User: Which surface of this BON domain-containing protein from Methylobacter sp. does the nanobody cover?
Target: QKIDQVKDQAEKEIEAAKESVTDKTQTAGEYVDDSVITTQVKAAILNDPLLNASHIEVTTVKGVVTLSGTADSEQSISRAVEVVGSQKHVKAVENNLVVNVLPDKI
Starting nanobody: EVKLVESGGGLVQPGGSLRLSCAASGSTGIPIDMGWYRQTPGKQRDLVADITIGRDTNYGDSVKGRFTISRDNTKNTVYLQMNSLKPEDTAVYYCYGKYLGEPPYWGQGTQVTVSS

The two are predicted to dock like this:
Amino acid sequence: QKIDQVKDQAEKEIEAAKESVTDKTQTAGEYVDDSVITTQVKAAILNDPLLNASHIEVTTVKGVVTLSGTADSEQSISRAVEVVGSQKHVKAVENNLVVNVLPDKI
Amino acid sequence: EVKLVESGGGLVQPGGSLRLSCAASGSTGIPIDMGWYRQTPGKQRDLVADITIGRDTNYGDSVKGRFTISRDNTKNTVYLQMNSLKPEDTAVYYCYGKYLGEPPYWGQGTQVTVSS
Repeated sequence: QKIDQVKDQAEKEIEAAKESVTDKTQTAGEYVDDSVITTQVKAAILNDPLLNASHIEVTTVKGVVTLSGTADSEQSISRAVEVVGSQKHVKAVENNLVVNVLPDKI
Repeated sequence: EVKLVESGGGLVQPGGSLRLSCAASGSTGIPIDMGWYRQTPGKQRDLVADITIGRDTNYGDSVKGRFTISRDNTKNTVYLQMNSLKPEDTAVYYCYGKYLGEPPYWGQGTQVTVSS
């Protein structure tokens, strides 16, 4: 009983906070086709000196960009997510990258 | 669909430290903004900290210098390192995640209690 009341009060306060957590990127009225987002993202990857040698595949669906393939390191994966997620109109980033671990001799 | 799960809360003495974690899961990927708000019953909720996918950070005035927010974009997780805790830091801490063009998603909260 008391837990339900605390949750209800917290949810009301959180709803007020939703209005203060403003969208830090432009969201109003501007629709951009997924193919434009993909092109923009691919260009950003090609221009990044830490990423341009990686084998990163890009797919965009309704503004969600999925990255797959291989990267040289965990740091490169983190960089790819940062670069891609910072592009205009990107709604979210799905990270499916793996570190390219080539076995010695294999 | 998007789930935010907080962990790391608990009881700690004044001057102590806690580390909160919040993992985001679901079909929509890594949020472009993640962060923490806190709520004491009967009081207005406070921004604690937030961080963009590009790692730009923002802190509430009452926690600057004591709390550090970070995120691991390879694990879709945000962390809050809370040092030099005070009794006034006692609250339910809520994680949030923001996707472009959507309202923020909120976790269910984790209790932090700072008491001797």

Reply: It covers the target's N-terminal helical stretch, the helix bearing V81, and the loop and strand around K91 to V93. Numbering is sequential along each chain, not an antibody scheme. All structures and outcomes here are model predictions, untested by experiment.

User: What do the binder mutations S27->N in CDR1 and K98->G and P104->I in CDR3 do?

Reply: They are predicted to weaken binding. Only P104 has a steady contact beforehand, with target V21. The mutant cannot be placed reliably, so the cause is unclear.

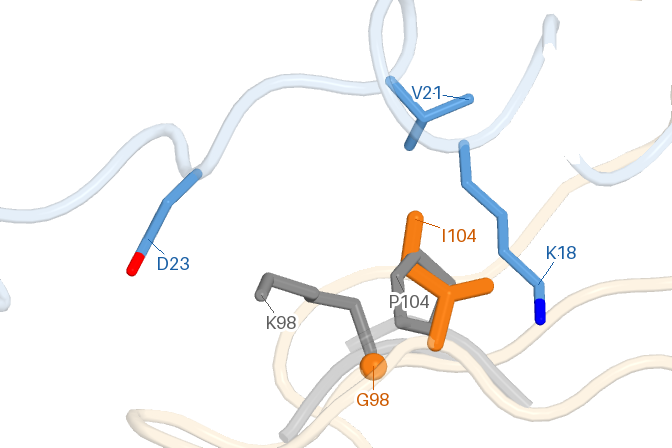
P104->I and K98->G are overlaid on the earlier pose near target K18, V21 and D23, with old side chains gray, new ones orange and target residues blue. Throughout, dashed lines are the polar contacts of just the one model drawn; the description keeps to bonds found in a majority of the models.

User: And K98->D with Y99->N?

Reply: Predicted affinity falls. The binder's Y99 rests against target K91 and A92, and losing its ring may matter, but the mutant's position is too uncertain to tell.

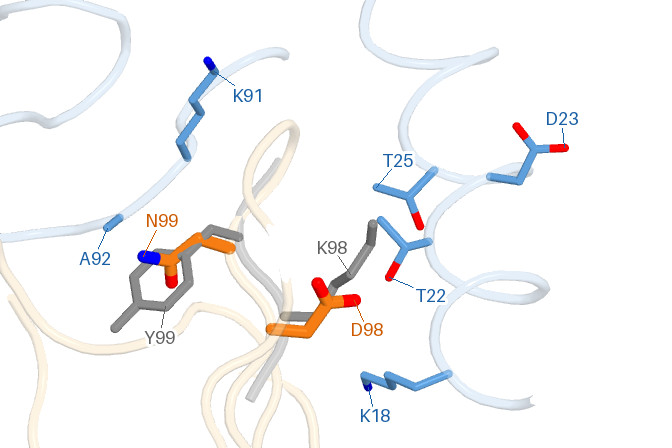
K98->D and Y99->N are shown with target D23, K91 and A92.

User: What about K98->R alone?

Reply: This is predicted to be advantageous and becomes the current lead. Lysine has no steady partner, while arginine keeps the charge and grazes target T22 and T25. Such light contact hardly explains the gain.

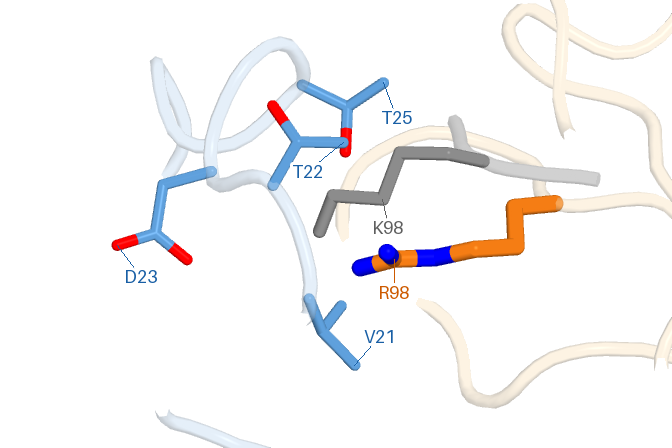
K98->R is shown with target T22, D23 and T25.

User: How about I53->L in CDR2, with L100->F and G101->K in CDR3?

Reply: Predicted affinity falls sharply, and no dependable pose emerges. In the current lead, I53 lies against target V81, G85 and V93, L100 pairs backbones with K91, and G101 brushes A28. Any of these could be disturbed.

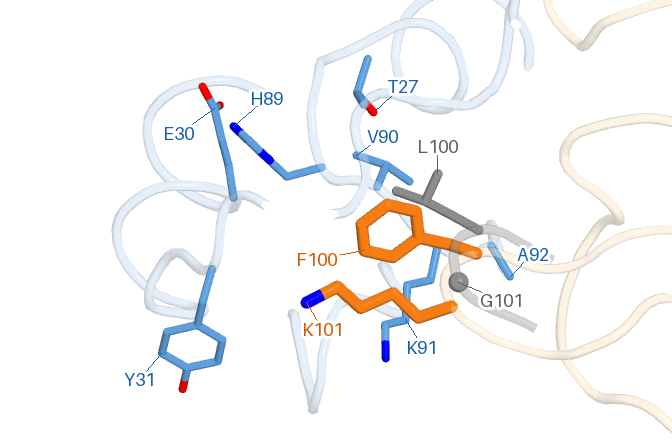
L100->F and G101->K are overlaid on the earlier pose near target H89, V90 and K91.

User: And T28->H and I30->L in CDR1, with L100->Q?

Reply: The mutant is a much poorer predicted binder, with no trustworthy placement. T28 only skims the target, but I30 and L100 form backbone hydrogen bonds with target V93 and K91, so two likely anchors change at once.

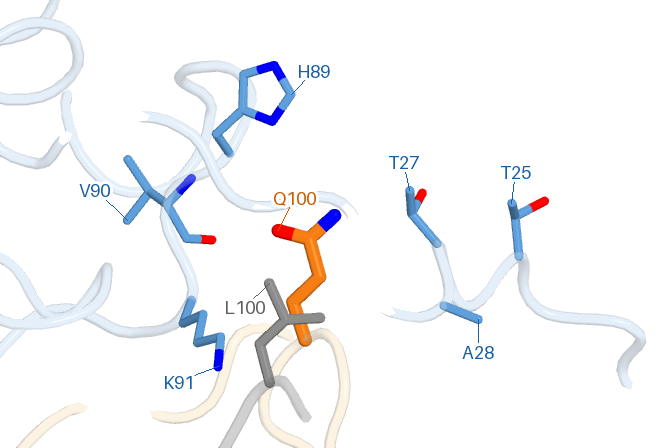
L100->Q is shown with target T25, H89 and K91.

User: What happens with T28->S, G29->H and L100->R?

Reply: Predicted affinity rises, and all three enter the current lead. In place of glancing contacts, S28 hydrogen-bonds to target E94 and H29 lies against V64, A92 and E94. R100 keeps leucine's backbone bond to K91, while its long, charged side chain adds a salt bridge with D23 and a hydrogen bond to V90's backbone. Binder D33 also gains a salt bridge with target K18. Credit cannot be divided here.

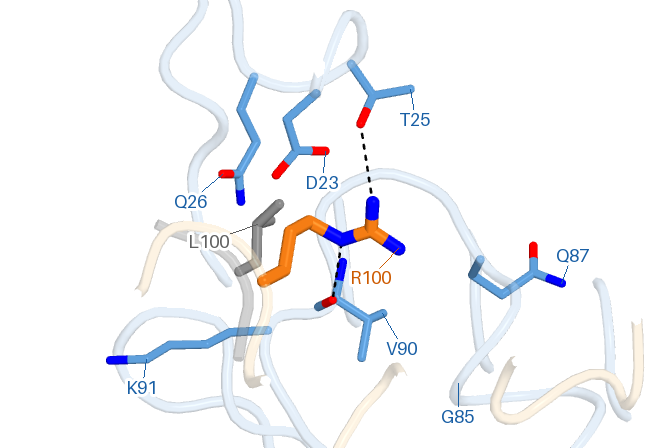
L100->R is shown with target D23, V90 and K91.

User: And H29->L with T57->A in CDR2?

Reply: The pair is predicted to be helpful and joins the current lead. Leucine keeps only histidine's contact with target E94, and position 57 has no steady partner either way, so the contacts leave the gain unexplained.

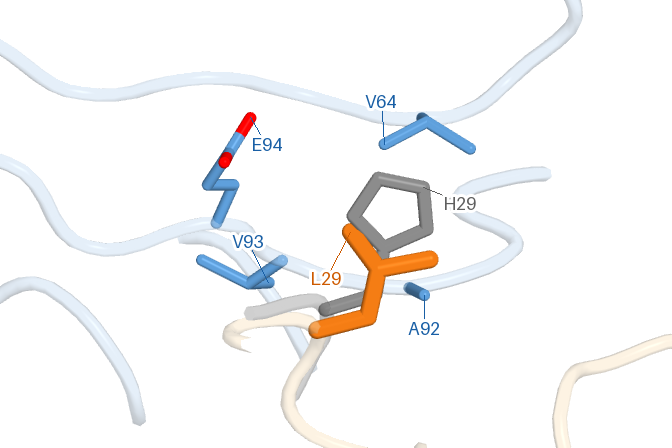
H29->L is shown with target V64, A92 and E94.

User: What do I30->F and Y99->W do?

Reply: They are predicted to be very damaging. I30 fits against target V81 and V93, and Y99 against K91 and A92. Larger rings may crowd this strand, though the mutant's pose is unresolved.

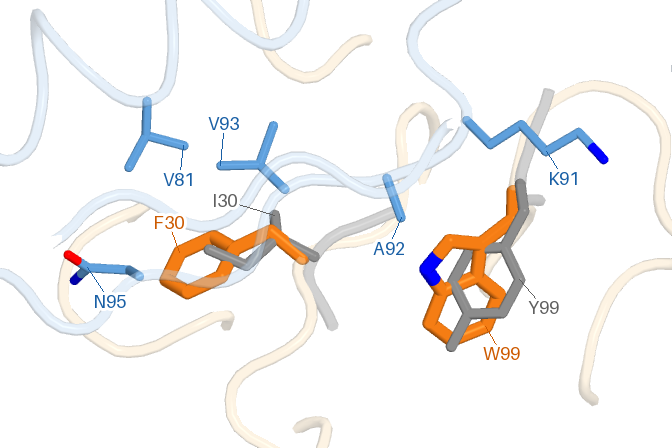
I30->F and Y99->W are shown with target V81, K91, A92 and V93.

User: How about L29->F with R98->L?

Reply: This is a far poorer predicted binder. F29 adds target V64 to its E94 contact. L98 still touches K18 but cannot form the salt bridge that R98 now makes with D23, and R100 loses its own. Lost charge pairing may contribute.

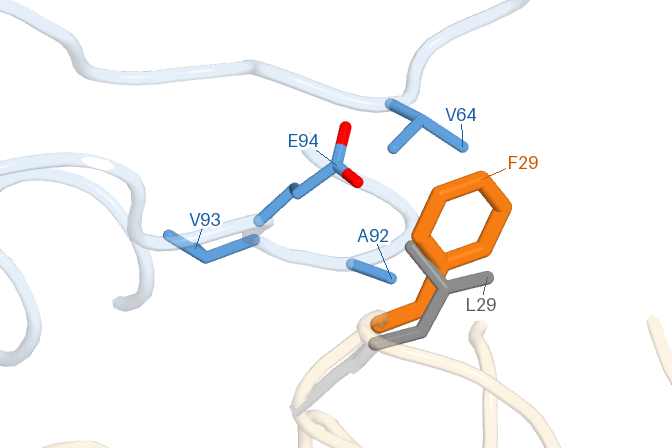
L29->F is shown with target V64 and E94.

User: And I32->T in CDR1?

Reply: It is predicted to be harmful. Isoleucine spans target G85 and K91, whereas the smaller, more polar threonine reaches only K91. The site seems to favor nonpolar bulk.

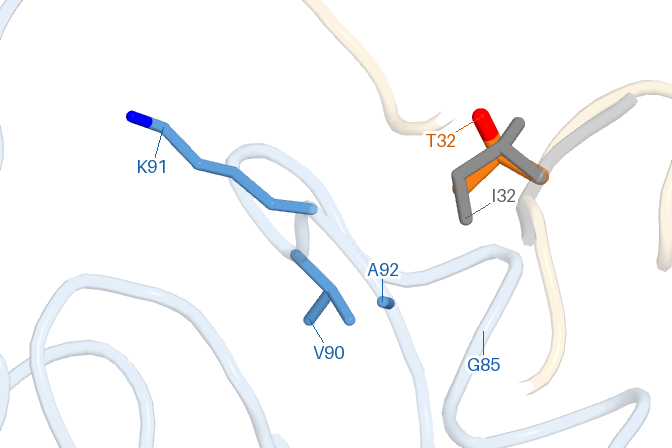
I32->T is shown with target G85 and K91.

User: What about S28->K with I32->D?

Reply: Predicted affinity falls steeply. K28 trades the hydrogen bond with target E94 for one with N96. D32 leaves K91 and only grazes G85, which fits a nonpolar preference there, although both D23 salt bridges also disappear.

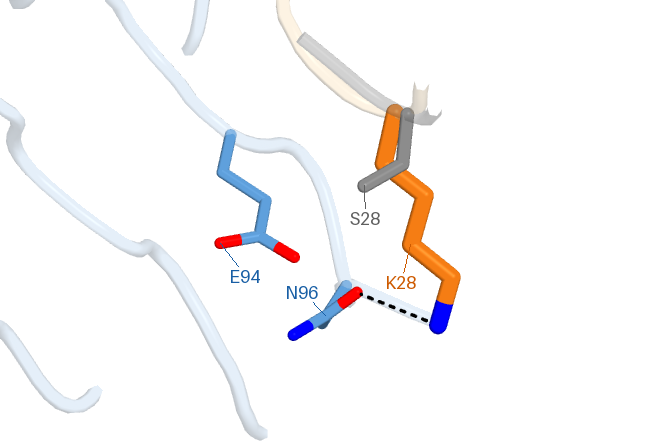
S28->K is shown with target E94 and N96.

User: And S28->T, R100->F and P104->D?

Reply: They are predicted to weaken binding greatly. T28 preserves the hydrogen bond to target E94, but F100 touches only K91, losing arginine's salt bridge and hydrogen bonds. D104 gives up proline's contacts with E11 and I14, and the binder shifts.

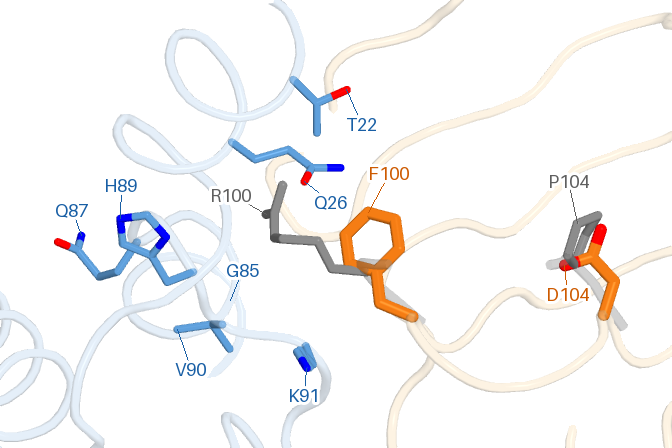
R100->F and P104->D are shown with target Q26, V90 and K91.

User: What does reverting R100->L do alone?

Reply: Predicted affinity falls. Leucine keeps the backbone pairing with target K91 but loses the D23 salt bridge, the V90 hydrogen bond and contact with T22 and Q26, and the pose moves. Arginine's reach and polar tip therefore probably contribute to the earlier triple mutant's gain.

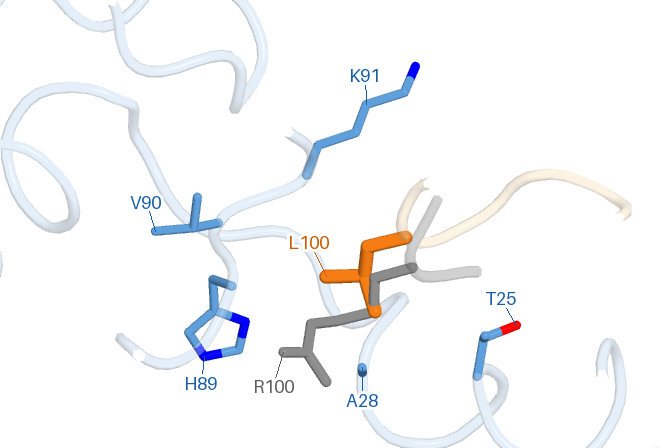
R100->L is shown with target H89, V90 and K91, the old binder overlaid on the new pose.

User: How about S28->G with Y96->R at the base of CDR3?

Reply: The pair is predicted to be damaging. Glycine cannot make serine's hydrogen bond to target E94, and R96 loses tyrosine's nonpolar contact with I14. Binder D33 also parts from target K18.

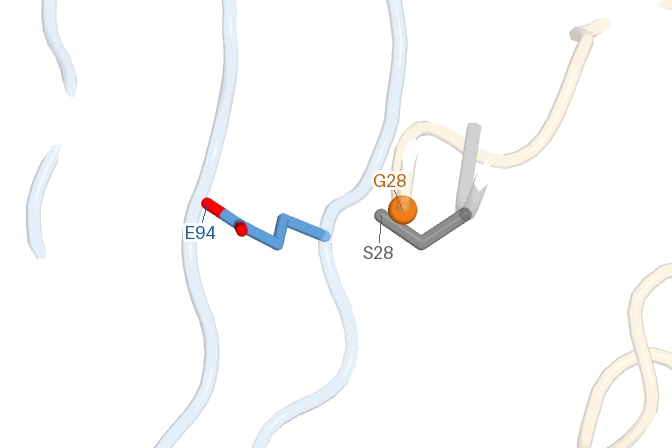
S28->G is shown with target E94.

User: And S28->A?

Reply: It is predicted to be tolerated, with no clear change, so the current lead keeps serine. Alanine still touches target E94 without the hydrogen bond, suggesting that bond is dispensable. Both D23 salt bridges vanish too, so they may not be essential either.

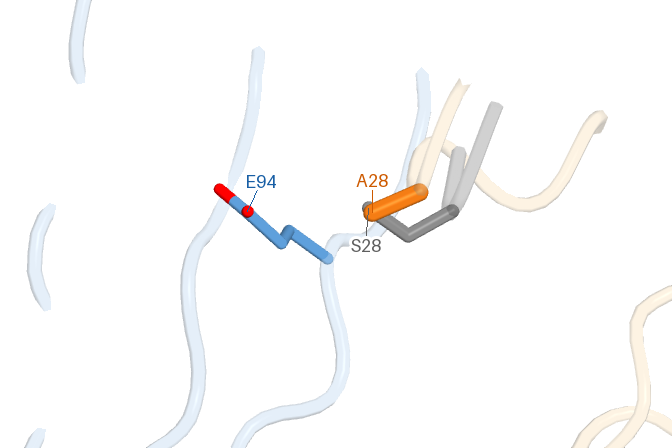
S28->A is shown with target E94.

User: What about L29->Q and I30->L, with P103->D in CDR3?

Reply: They are predicted to be very harmful. Positions 29 and 30 keep their contacts, but D103 puts a negative charge near target E11 and E15, which proline merely brushes. Repulsion is plausible, though not isolated.

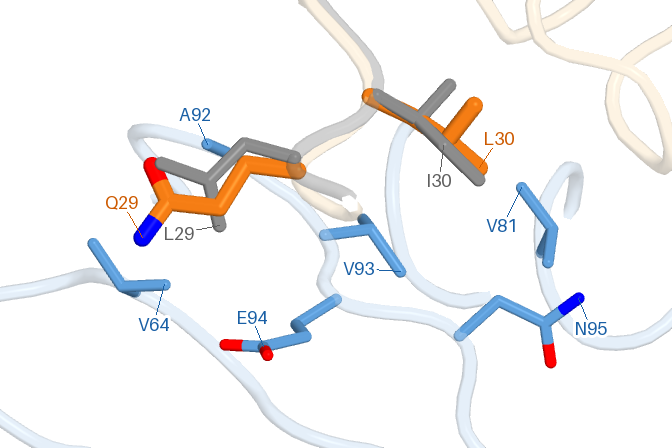
L29->Q and I30->L are shown with target V81, V93 and E94.

User: And R55->S in CDR2?

Reply: This is predicted to be harmless but no improvement, so arginine stays. A hydrogen bond to target E82 replaces the salt bridge and apparently suffices.

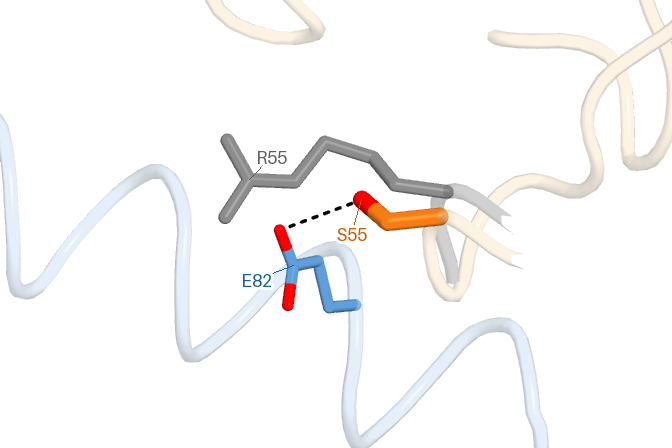
R55->S is shown with target E82.

User: What does I30->V do?

Reply: It is predicted to weaken binding. Valine keeps the contacts with target V81 and V93, including the backbone bond. Being one carbon smaller, it may fill the space less well.

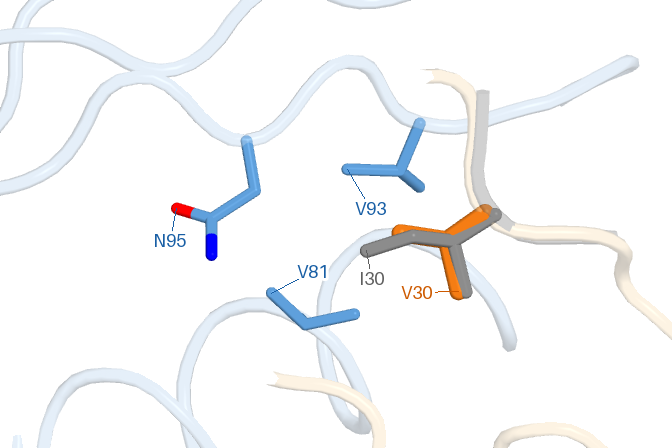
I30->V is shown with target V81 and V93.

User: Which design is best overall, and what does this target want?

Reply: The best carries T28->S, G29->L, T57->A, K98->R and L100->R. It is a far better predicted binder than the start, with a confidently modelled interface.
Final nanobody: EVKLVESGGGLVQPGGSLRLSCAASGSSLIPIDMGWYRQTPGKQRDLVADITIGRDANYGDSVKGRFTISRDNTKNTVYLQMNSLKPEDTAVYYCYGRYRGEPPYWGQGTQVTVSS

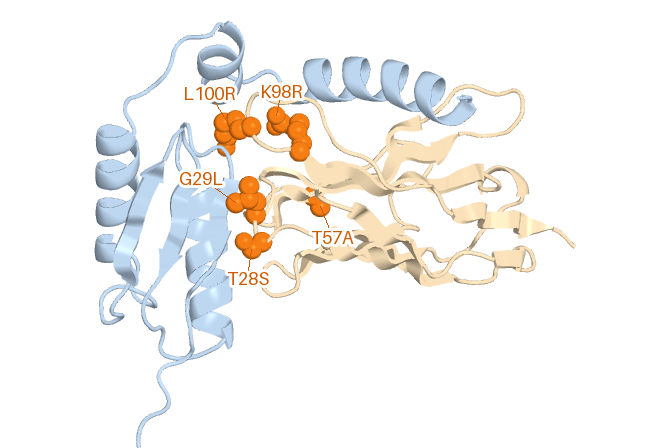
The final complex shows the target in pale blue, the binder in pale orange and the changed side chains as orange spheres.

The predictions favor a binder that holds the target's K91 to V93 stretch through backbone bonds from positions 30 and 100. They favor isoleucine at 30 and 32, against target V81, V93, G85 and K91, and arginine at 98 and 100, near D23. Binder I53 and Y99 border the same patch, while Y96, P104 and W106 cover target I14, though none is changed alone. Position 28 accepts serine or alanine, and 55 arginine or serine.

The predictions argue against shrinking 30 or 32, or putting leucine at 100. With less certainty, since these come in combinations, they also disfavor aromatic rings at 30 or 100 and acidic side chains at 32 or near target E11 and E15.